# Fitting a helical minibinder to an Spx/MgsR family protein

The surface this binder covers is a mostly polar patch of loops and helix ends, rich in threonine, serine and arginine. It belongs to an Spx/MgsR family RNA polymerase-binding regulatory protein from Larsenimonas rhizosphaerae. None of the binders here has been made or tested, so every structure and effect on binding is a prediction.

Target sequence: MFTFLGLSTCDTCRKARRWLDNAGIDYQVIDVRKDTVSAERRRSLLEQVGPATLINRRSTTWRNLSESERQSLENDQGLDAADHLLESSPSLMKRPILMASDKVVMVGFDATRYQQLINDSGDAPTA

Starting binder, 93 residues: NEEQEYYQMIMDELDDVMIDIYDQKDEIDEAIKKVKKGTKKDLKAAVKIYKKLKKKLKKLKKLAKKNKKLKKQLKDAIKLADDFIKEVKKAIQ

Computed backbone of the complex, before any changes:
Amino acid sequence: MFTFLGLSTCDTCRKARRWLDNAGIDYQVIDVRKDTVSAERRRSLLEQVGPATLINRRSTTWRNLSESERQSLENDQGLDAADHLLESSPSLMKRPILMASDKVVMVGFDATRYQQLINDSGDAPTA
Amino acid sequence: NEEQEYYQMIMDELDDVMIDIYDQKDEIDEAIKKVKKGTKKDLKAAVKIYKKLKKKLKKLKKLAKKNKKLKKQLKDAIKLADDFIKEVKKAIQ
């Protein structure tokens, strides 16, 4: 069972879901704005991926942060700061995120990497 | 309040578009790095994607009404999309 964290309005998320649907992969969807991402899940994501990878510095919200706020996220020891920031600004979280059970298996979307993930996991598409 | 929620929704969509712009840039940079015969088709498709994202940004800019800071951020995002379109068109040549 895969869990997909994303946004319905995100083009990259739609591309990823279309790929998963075409591959016959079952997954549960969590909309990071409409559904509640628990504090436990957010912390687990930060621990598995790290603040530098999980926080999307390409957003306008990131660019609006103060210099001290951005510097607090320089390394993985900034987990508390990243947790607080993602709680107040969920749009900073990279999307989509694909999880197998509670383990992050992909951040972002890349069809080649998604295919490699499915090949390595032994969850071959139904033919 | 309702006004703050309205502009926050526009900001959330701006953040989504900015992320999509850079994700597409990553795909293009990888395609150029490989220097493959199919790259021109991928680059032309990328221009179409950037034009769609730019249309979304122009619509959001109209919806931002009199919010000058948000309109400036949307204007800057439109310029970024235009700059990437120019870069992709150079790579096609």
């Amino acid at each position: 069972m895969f869990t997909f964290l994303g946004l319905s309005t995100c083009d990259t998320c739609r591309k990823a879901r279309r790929w998963l649907d075409n591959a016959g992969i079952d997954y549960q969807v969590i909309d990071v704005r409409k559904d509640t991402v628990s504090a436990e899940r957010r912390r687990s994501l930060l621990e598995q991926v790290g603040p530098a990878t999980l926080i999307n510095r390409r957003s306008t919200t990131w660019r609006n942060l103060s210099e001290s706020e951005r510097q607090s996220l320089e390394n993985d020891q900034g987990l508390d700061a990243a947790d607080h920031l993602l709680e107040s600004s969920p749009s900073l979280m990279k999307r989509p995120i694909l999880m197998a059970s509670d383990k992050v298996v992909m951040v972002g979307f890349d069809a080649t990497r998604y295919q490699q993930l499915i090949n390595d996991s032994g969850d071959a598409p139904t033919a | 309040n309702e006004e703050q929620e309205y502009y926050q929704m526009i900001m959330d969509e701006l953040d989504d578009v900015m992320i999509d712009i850079y994700d597409q840039k990553d795909e293009i940079d990888e395609a150029i790095k490989k220097v493959k015969k199919g790259t021109k088709k991928d680059l032309k498709a990328a221009v179409k994607i950037y034009k769609k994202l730019k249309k979304k940004l122009k619509k959001l800019k109209k919806l931002a009404k009199k919010n000058k800071k948000l309109k400036k951020q949307l204007k800057d995002a439109i310029k970024l999309a235009d700059d990437f379109i120019k870069e992709v068109k150079k790579a096609i040549q």

The binder lays its acidic first helix across target residues T9, T12, R33, R58 to T61 and R95, while helix 3 reaches target T60 and N64. In each round, a script mutates the parent sequence, meaning the best binder so far, and the variant is compared with that parent.

## Where helices 1 and 3 meet the target

Round 1 makes E13→Q/M18→V in helix 1, and the model finds the result more likely to bind. E13 has no lasting contact, whereas neutral Q13 rests against target T9. V18, like the longer methionine, only grazes target R58 and T60. Nearby, binder Q8 settles against target R33 and binder D16 trades a hydrogen bond with target T9 for contact with C10. Either mutation could be responsible, and both enter the parent sequence.

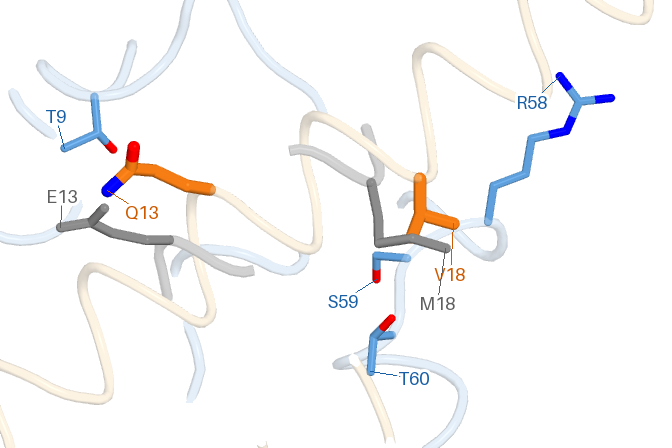
E13→Q/M18→V near target T9, R58, S59 and T60, with old side chains in gray, new ones in orange and target residues in blue. These views use one predicted model apiece and draw its polar contacts as dashes; the discussion ignores those that don't recur across predictions.

Round 2 brings D20→N in helix 1 and Q73→D in helix 3, and the predicted likelihood of binding rises sharply. N20 only brushes target D11 and T12, but removing a negative charge near D11 may ease repulsion. D73 keeps the glutamine's contact with target T60 and hydrogen bond to N64, using a shorter, charged side chain. Binder D16 gives up its salt bridge with target R95 and bonds to the backbone of D11. Both mutations are carried forward.

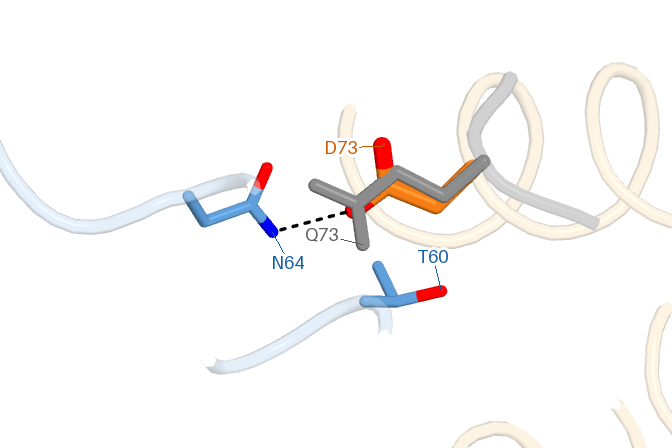
Q73→D beside target T60 and N64.

With N20→D/K69→V, round 3 is far less likely to bind, by the model. The restored aspartate forms a salt bridge with target R95, but valine in helix 3 cannot replace the hydrogen bond from K69 to target N64. The binder also moves, losing contacts with target L7 and T9. The parent stays.

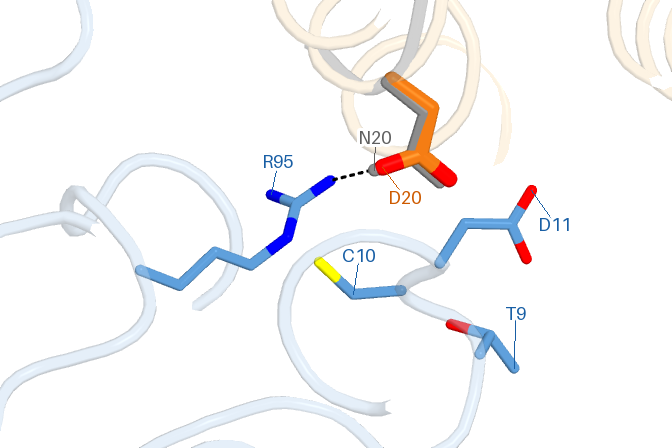
N20→D near target T9, C10, D11 and R95, with the old binder laid onto the new pose.

Round 4 changes helix 3 alone, through K69→N/D73→T, and binding becomes much less likely in the model. N69 has no lasting hold on the target, and T73 retains only the contact with target T60. Both hydrogen bonds to target N64 disappear, which suggests that being polar is insufficient without the right reach and geometry. Neither mutation is kept.

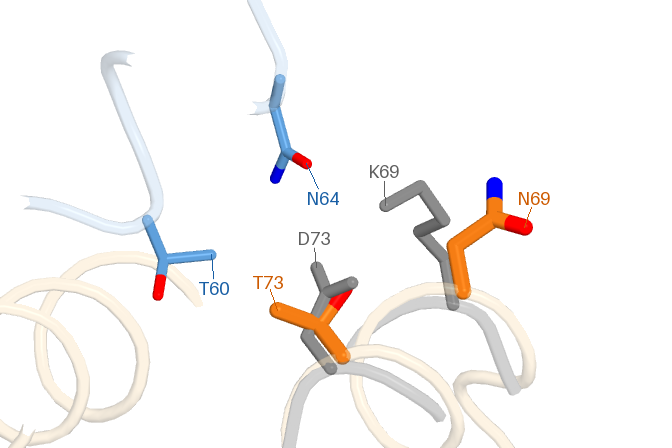
K69→N/D73→T beside target T60 and N64.

## The target surface around R33 and D11

In round 5, D12→F/D16→E in helix 1 gives a variant the model considers far less likely to bind. D12 lies against target L7 and T9 and pairs with R33. Phenylalanine spreads over target L7, R33, P90 and S91 but cannot form that salt bridge. The longer E16 reaches target R95 at the expense of C10 and the D11 backbone. The new contacts apparently fail to repay these losses, and the parent stands.

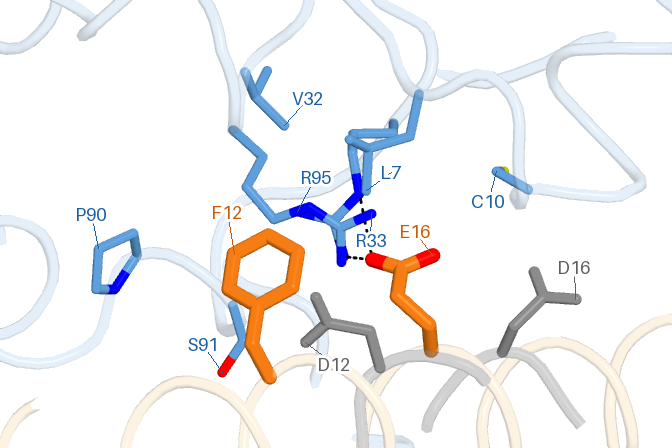
D12→F/D16→E among target L7, C10, V32, R33, P90, S91 and R95.

Round 6 tries D12→Y/D15→E on the same helix. The modelled chance of binding falls steeply, so the pair is dropped. Tyrosine touches target R33 without pairing with its charge. D15 nestles against target S59 and T61, hydrogen bonding to the T60 and T61 backbone and to the T61 and S91 side chains. Glutamate preserves much of this but loses the snug fit and the S91 bond.

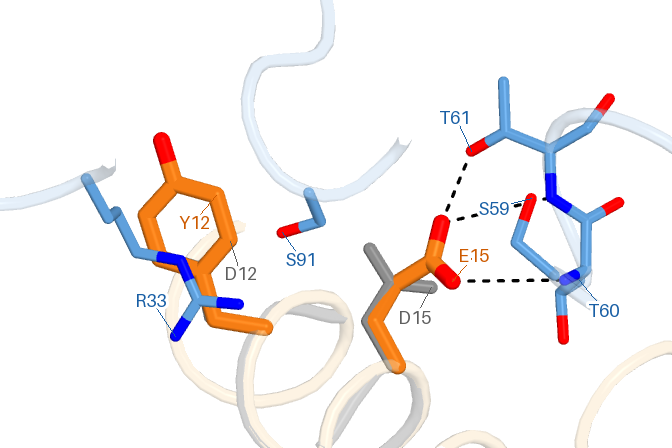
D12→Y/D15→E near target R33, S59, T60, T61 and S91, with the old binder laid onto the new pose.

M11→A/N20→K, both in helix 1, leaves round 7 less likely to bind, according to the model. Alanine is too short to cover target T60 as methionine does. K20 forms a salt bridge with target D11, but binder D16 loses its bond to that residue's backbone, and binder D23 parts from target R58. The complementary charge does not seem to offset these losses, and the parent is unchanged.

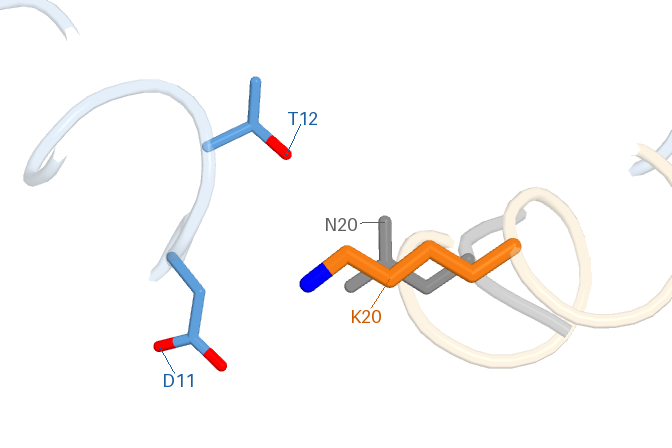
N20→K near target D11 and T12.

Round 8 replaces helix 1 acids through D16→H/D23→N, and the model rates binding as less likely. H16 stays against target C10 but hydrogen bonds to R95 in place of the D11 backbone. Neutral N23 loses the salt bridge with target R58, and binder K69 lets go of target N64. With losses so scattered, the cause is uncertain. The variant is set aside.

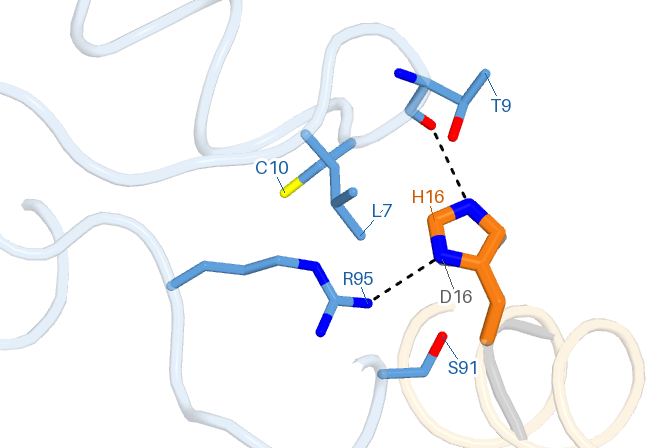
D16→H near target L7, T9, C10, S91 and R95, with the old binder laid onto the new pose.

## The target stretch from R58 to N64

Round 9 introduces D15→H/Y22→E in helix 1, which the model judges far less likely to bind. In the parent, D15 hydrogen bonds around target T60 and T61, and Y22 lies against target R58. The variant cannot be placed reliably, so its contacts are unknown. A histidine ring plausibly fits poorly where a small carboxylate sits, though losing the tyrosine may also matter. The parent remains.

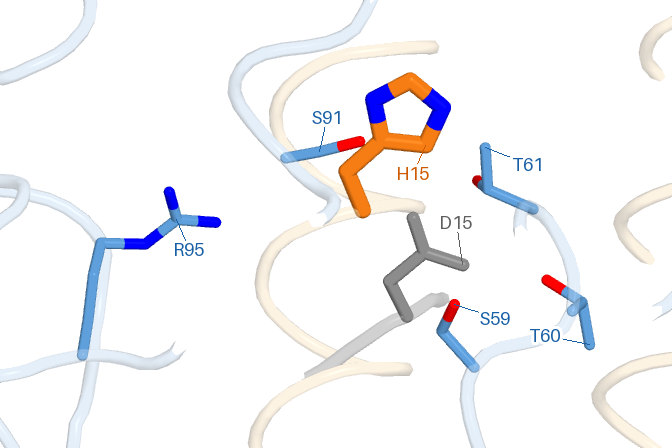
D15→H near target S59, T60, T61, S91 and R95.

For round 10 the helix 1 mutations are L14→K/D26→S, and the predicted prospect of binding drops a long way. Again no dependable bound arrangement emerges. The pair removes a leucine that covers target T60 and an aspartate that pairs with target R58, while adding positive charge opposite an arginine-rich surface. Any of these could contribute, and neither mutation is retained.

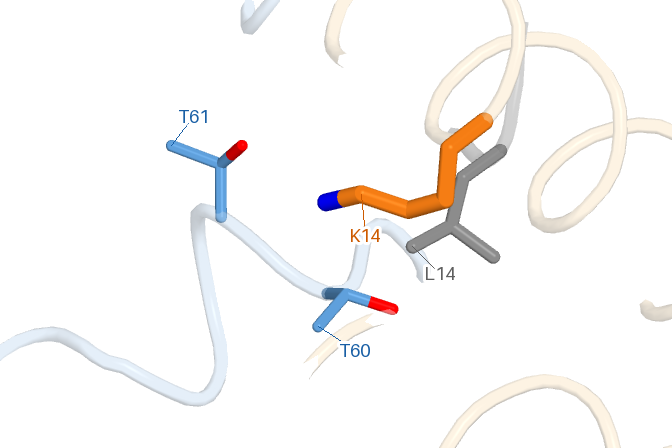
L14→K near target T60 and T61.

Round 11 combines D15→E in helix 1 with D73→N in helix 3. Conservative as both look, the variant is much less likely to bind in the model and is discarded. E15 still bonds to target T60 and T61 but again loses S91, and binder L14 and I19 slip off target T60 and S59. N73 touches target T60 without bonding to N64. The extra methylene at 15 may disturb how the helix sits.

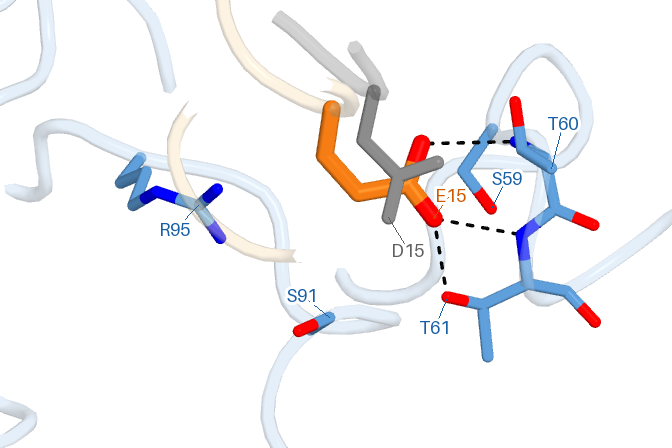
D15→E near target S59, T60, T61, S91 and R95.

After V18→Q/I19→D in helix 1, round 12 is about as likely to bind as its parent, by the model. Q18 turns a glancing contact into hydrogen bonds with target T60 and the R58 backbone. D19 exchanges isoleucine's contacts with target N56 and S59 for a salt bridge with R58. These gains may merely balance the lost contacts and the cost of shedding water from polar groups. The parent is kept.

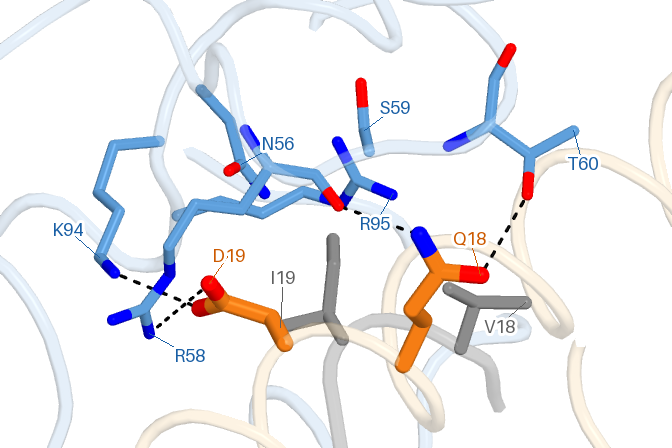
V18→Q/I19→D near target N56, R58, S59, T60, K94 and R95.

Round 13 pairs Q13→Y in helix 1 with D73→S in helix 3, and the model makes binding far less likely. Tyrosine does not keep the glutamine's contact with target T9. Serine still hydrogen bonds to target N64 but no longer rests on T60, hinting that this bond alone may not be enough. Neither change goes forward.

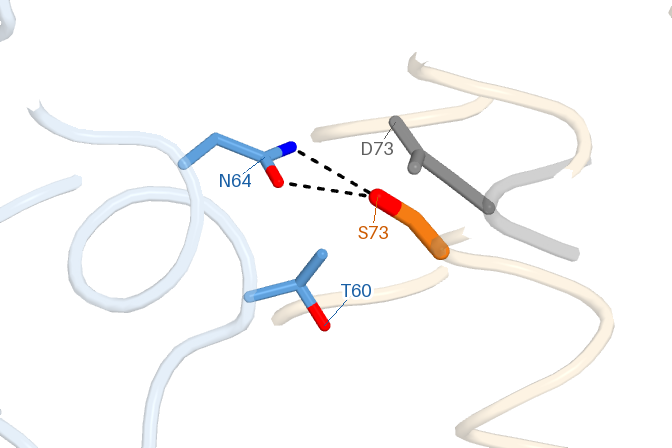
D73→S beside target T60 and N64.

## The rim and centre of the interface

Round 14 makes M9→N/Q24→K in helix 1, and this variant is more likely to bind, the model predicts. Residue 9 only skims target T9 in either form, and residue 24 has no lasting contact before or after. Salt bridges from binder D23 to target R58 and from binder K56 to target D11 actually disappear. The contacts do not explain the gain. This becomes the parent sequence.

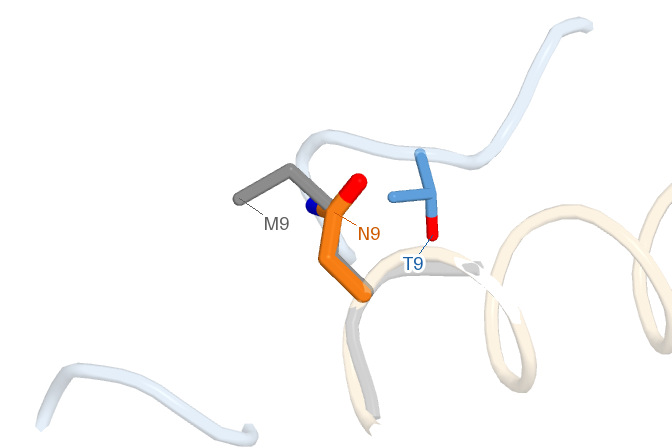
M9→N near target T9.

Q8→E/D16→E, in helix 1, makes round 15 less likely to bind by the model's estimate. E8 adds a salt bridge to its contact with target R33. E16 touches target T9 and C10 and pairs with R95, but loses the bond to the D11 backbone. As with the earlier replacements at 16, that lost bond may matter more than reaching the arginine. The parent stays in place.

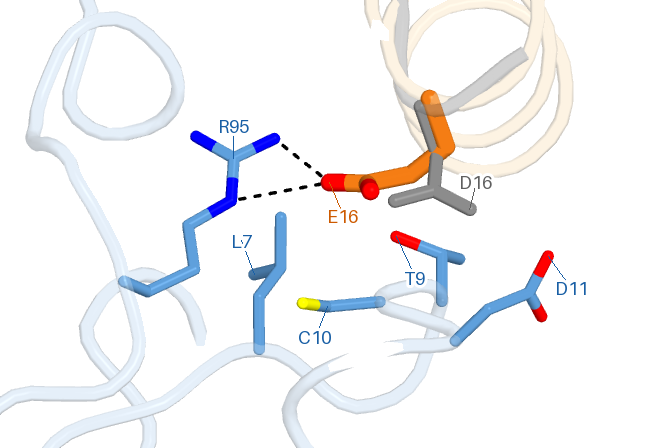
D16→E near target L7, T9, C10, D11 and R95.

Round 16 applies D26→R in helix 1 and K69→Y in helix 3, leaving a design far less likely to bind in the model. Charge reversal removes the salt bridge with target R58, and tyrosine fails to maintain the bond to target N64. The binder changes position, with D15 losing its bond to the target T61 backbone. The old contacts may have steadied both helices, and the mutations are not kept.

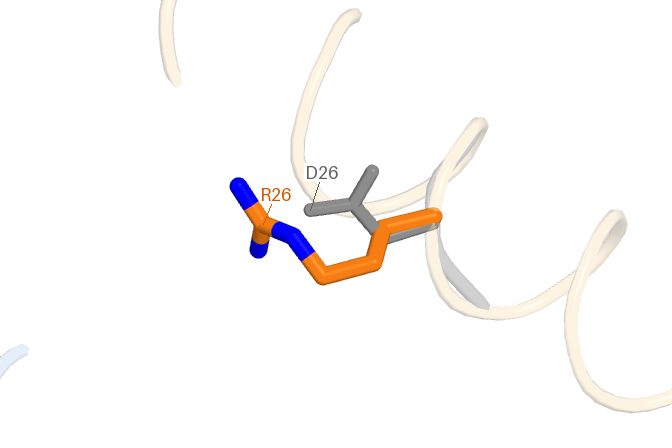
D26→R with the old binder laid onto the new pose and no target residue close enough to draw.

In round 17, D15→F in helix 1 comes with K56→V in helix 2, and the computed likelihood of binding plunges. The model cannot settle on a trustworthy complex. K56 has no lasting target contact in this parent, so suspicion falls on phenylalanine, whose bulky ring cannot make the aspartate's hydrogen bonds around target T60 and T61. The parent holds.

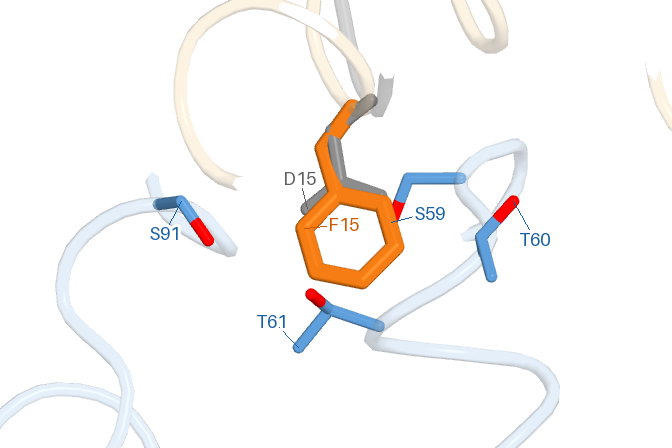
D15→F near target S59, T60, T61 and S91, with the variant laid onto the earlier design's pose.

Round 18 tests N20→Q in helix 1 with D73→L in helix 3. The model finds it less likely to bind, and it is passed over. The longer Q20 reaches target D11 and hydrogen bonds to it. Leucine lies against target T60 and N64 but cannot bond to the latter, and binder K69 loses its bond there too. Nonpolar contact may be only a partial substitute.

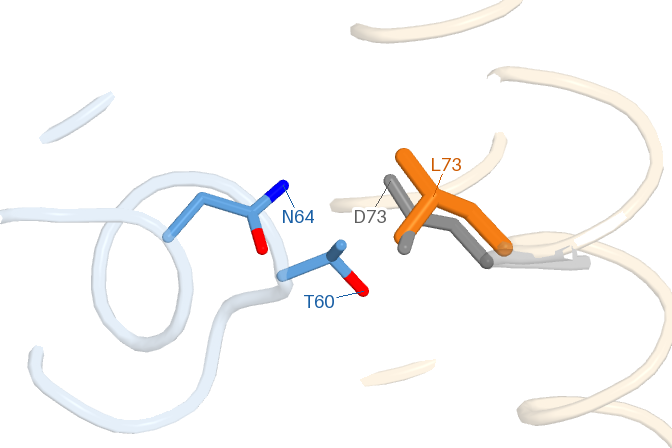
D73→L beside target T60 and N64.

Round 19 makes L14→F in helix 1 and N67→D in a loop, and binding is predicted to be much less likely. F14 still touches target T60, but binder M11 and D73 lose their contact with it, perhaps crowded out by the ring. Residue 67 has no lasting target contact in either form. The parent is retained.

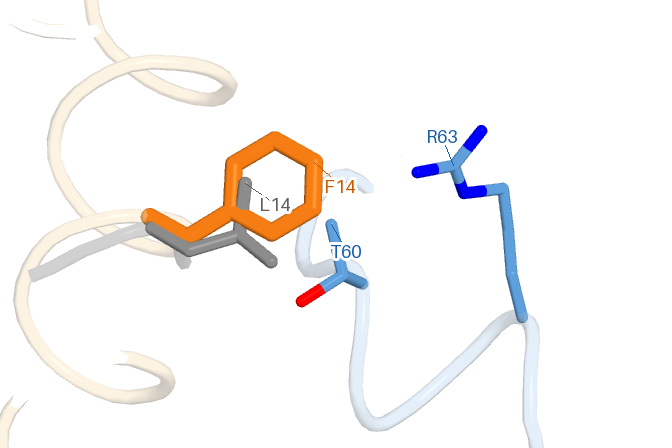
L14→F near target T60 and R63.

## The interface as a whole

The best design comes from round 14 and carries M9→N/E13→Q/M18→V/D20→N/Q24→K/Q73→D. By the model, it is far more likely to bind than the starting sequence, and its interface is predicted with confidence.

Final binder: NEEQEYYQNIMDQLDDVVINIYDKKDEIDEAIKKVKKGTKKDLKAAVKIYKKLKKKLKKLKKLAKKNKKLKKDLKDAIKLADDFIKEVKKAIQ

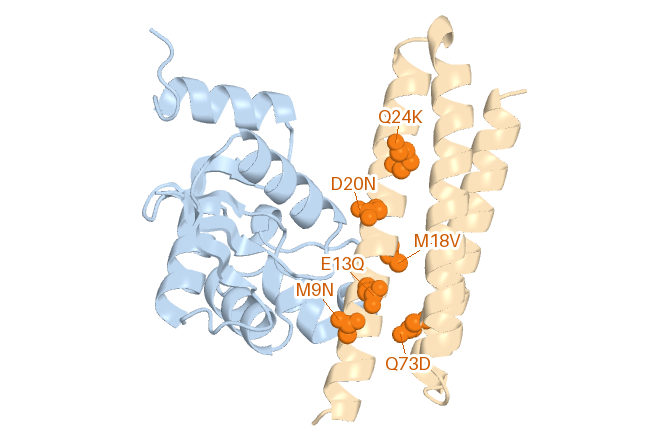
The final complex, with the target in pale blue, the binder in pale orange and side chains that differ from the start as orange spheres.

Because every round changes a pair of residues, preferences at single positions remain inferences. The predictions favor a short carboxylate at binder position 15, hydrogen bonded to target T60, T61 and S91. Every variant with a larger residue there fares far worse. Around it, they favor nonpolar M11 and L14 against target T60, with K69 and D73 both bonding to target N64.

Along the rest of helix 1, the predictions favor D12 and D26 paired with target R33 and R58, D16 at the backbone of target D11, neutral Q13 against target T9, and a small amide at 20. Binder I19 and Y22 cover the target's N56 to S59 loop, although 18 and 19 together tolerate polar replacements.

They argue against aromatic rings at binder positions 12, 14 and 15, against lengthening the aspartates at 15 and 16, and against giving up the bonds to target N64. A new salt bridge, particularly to target R95, is not by itself a sign of better predicted binding.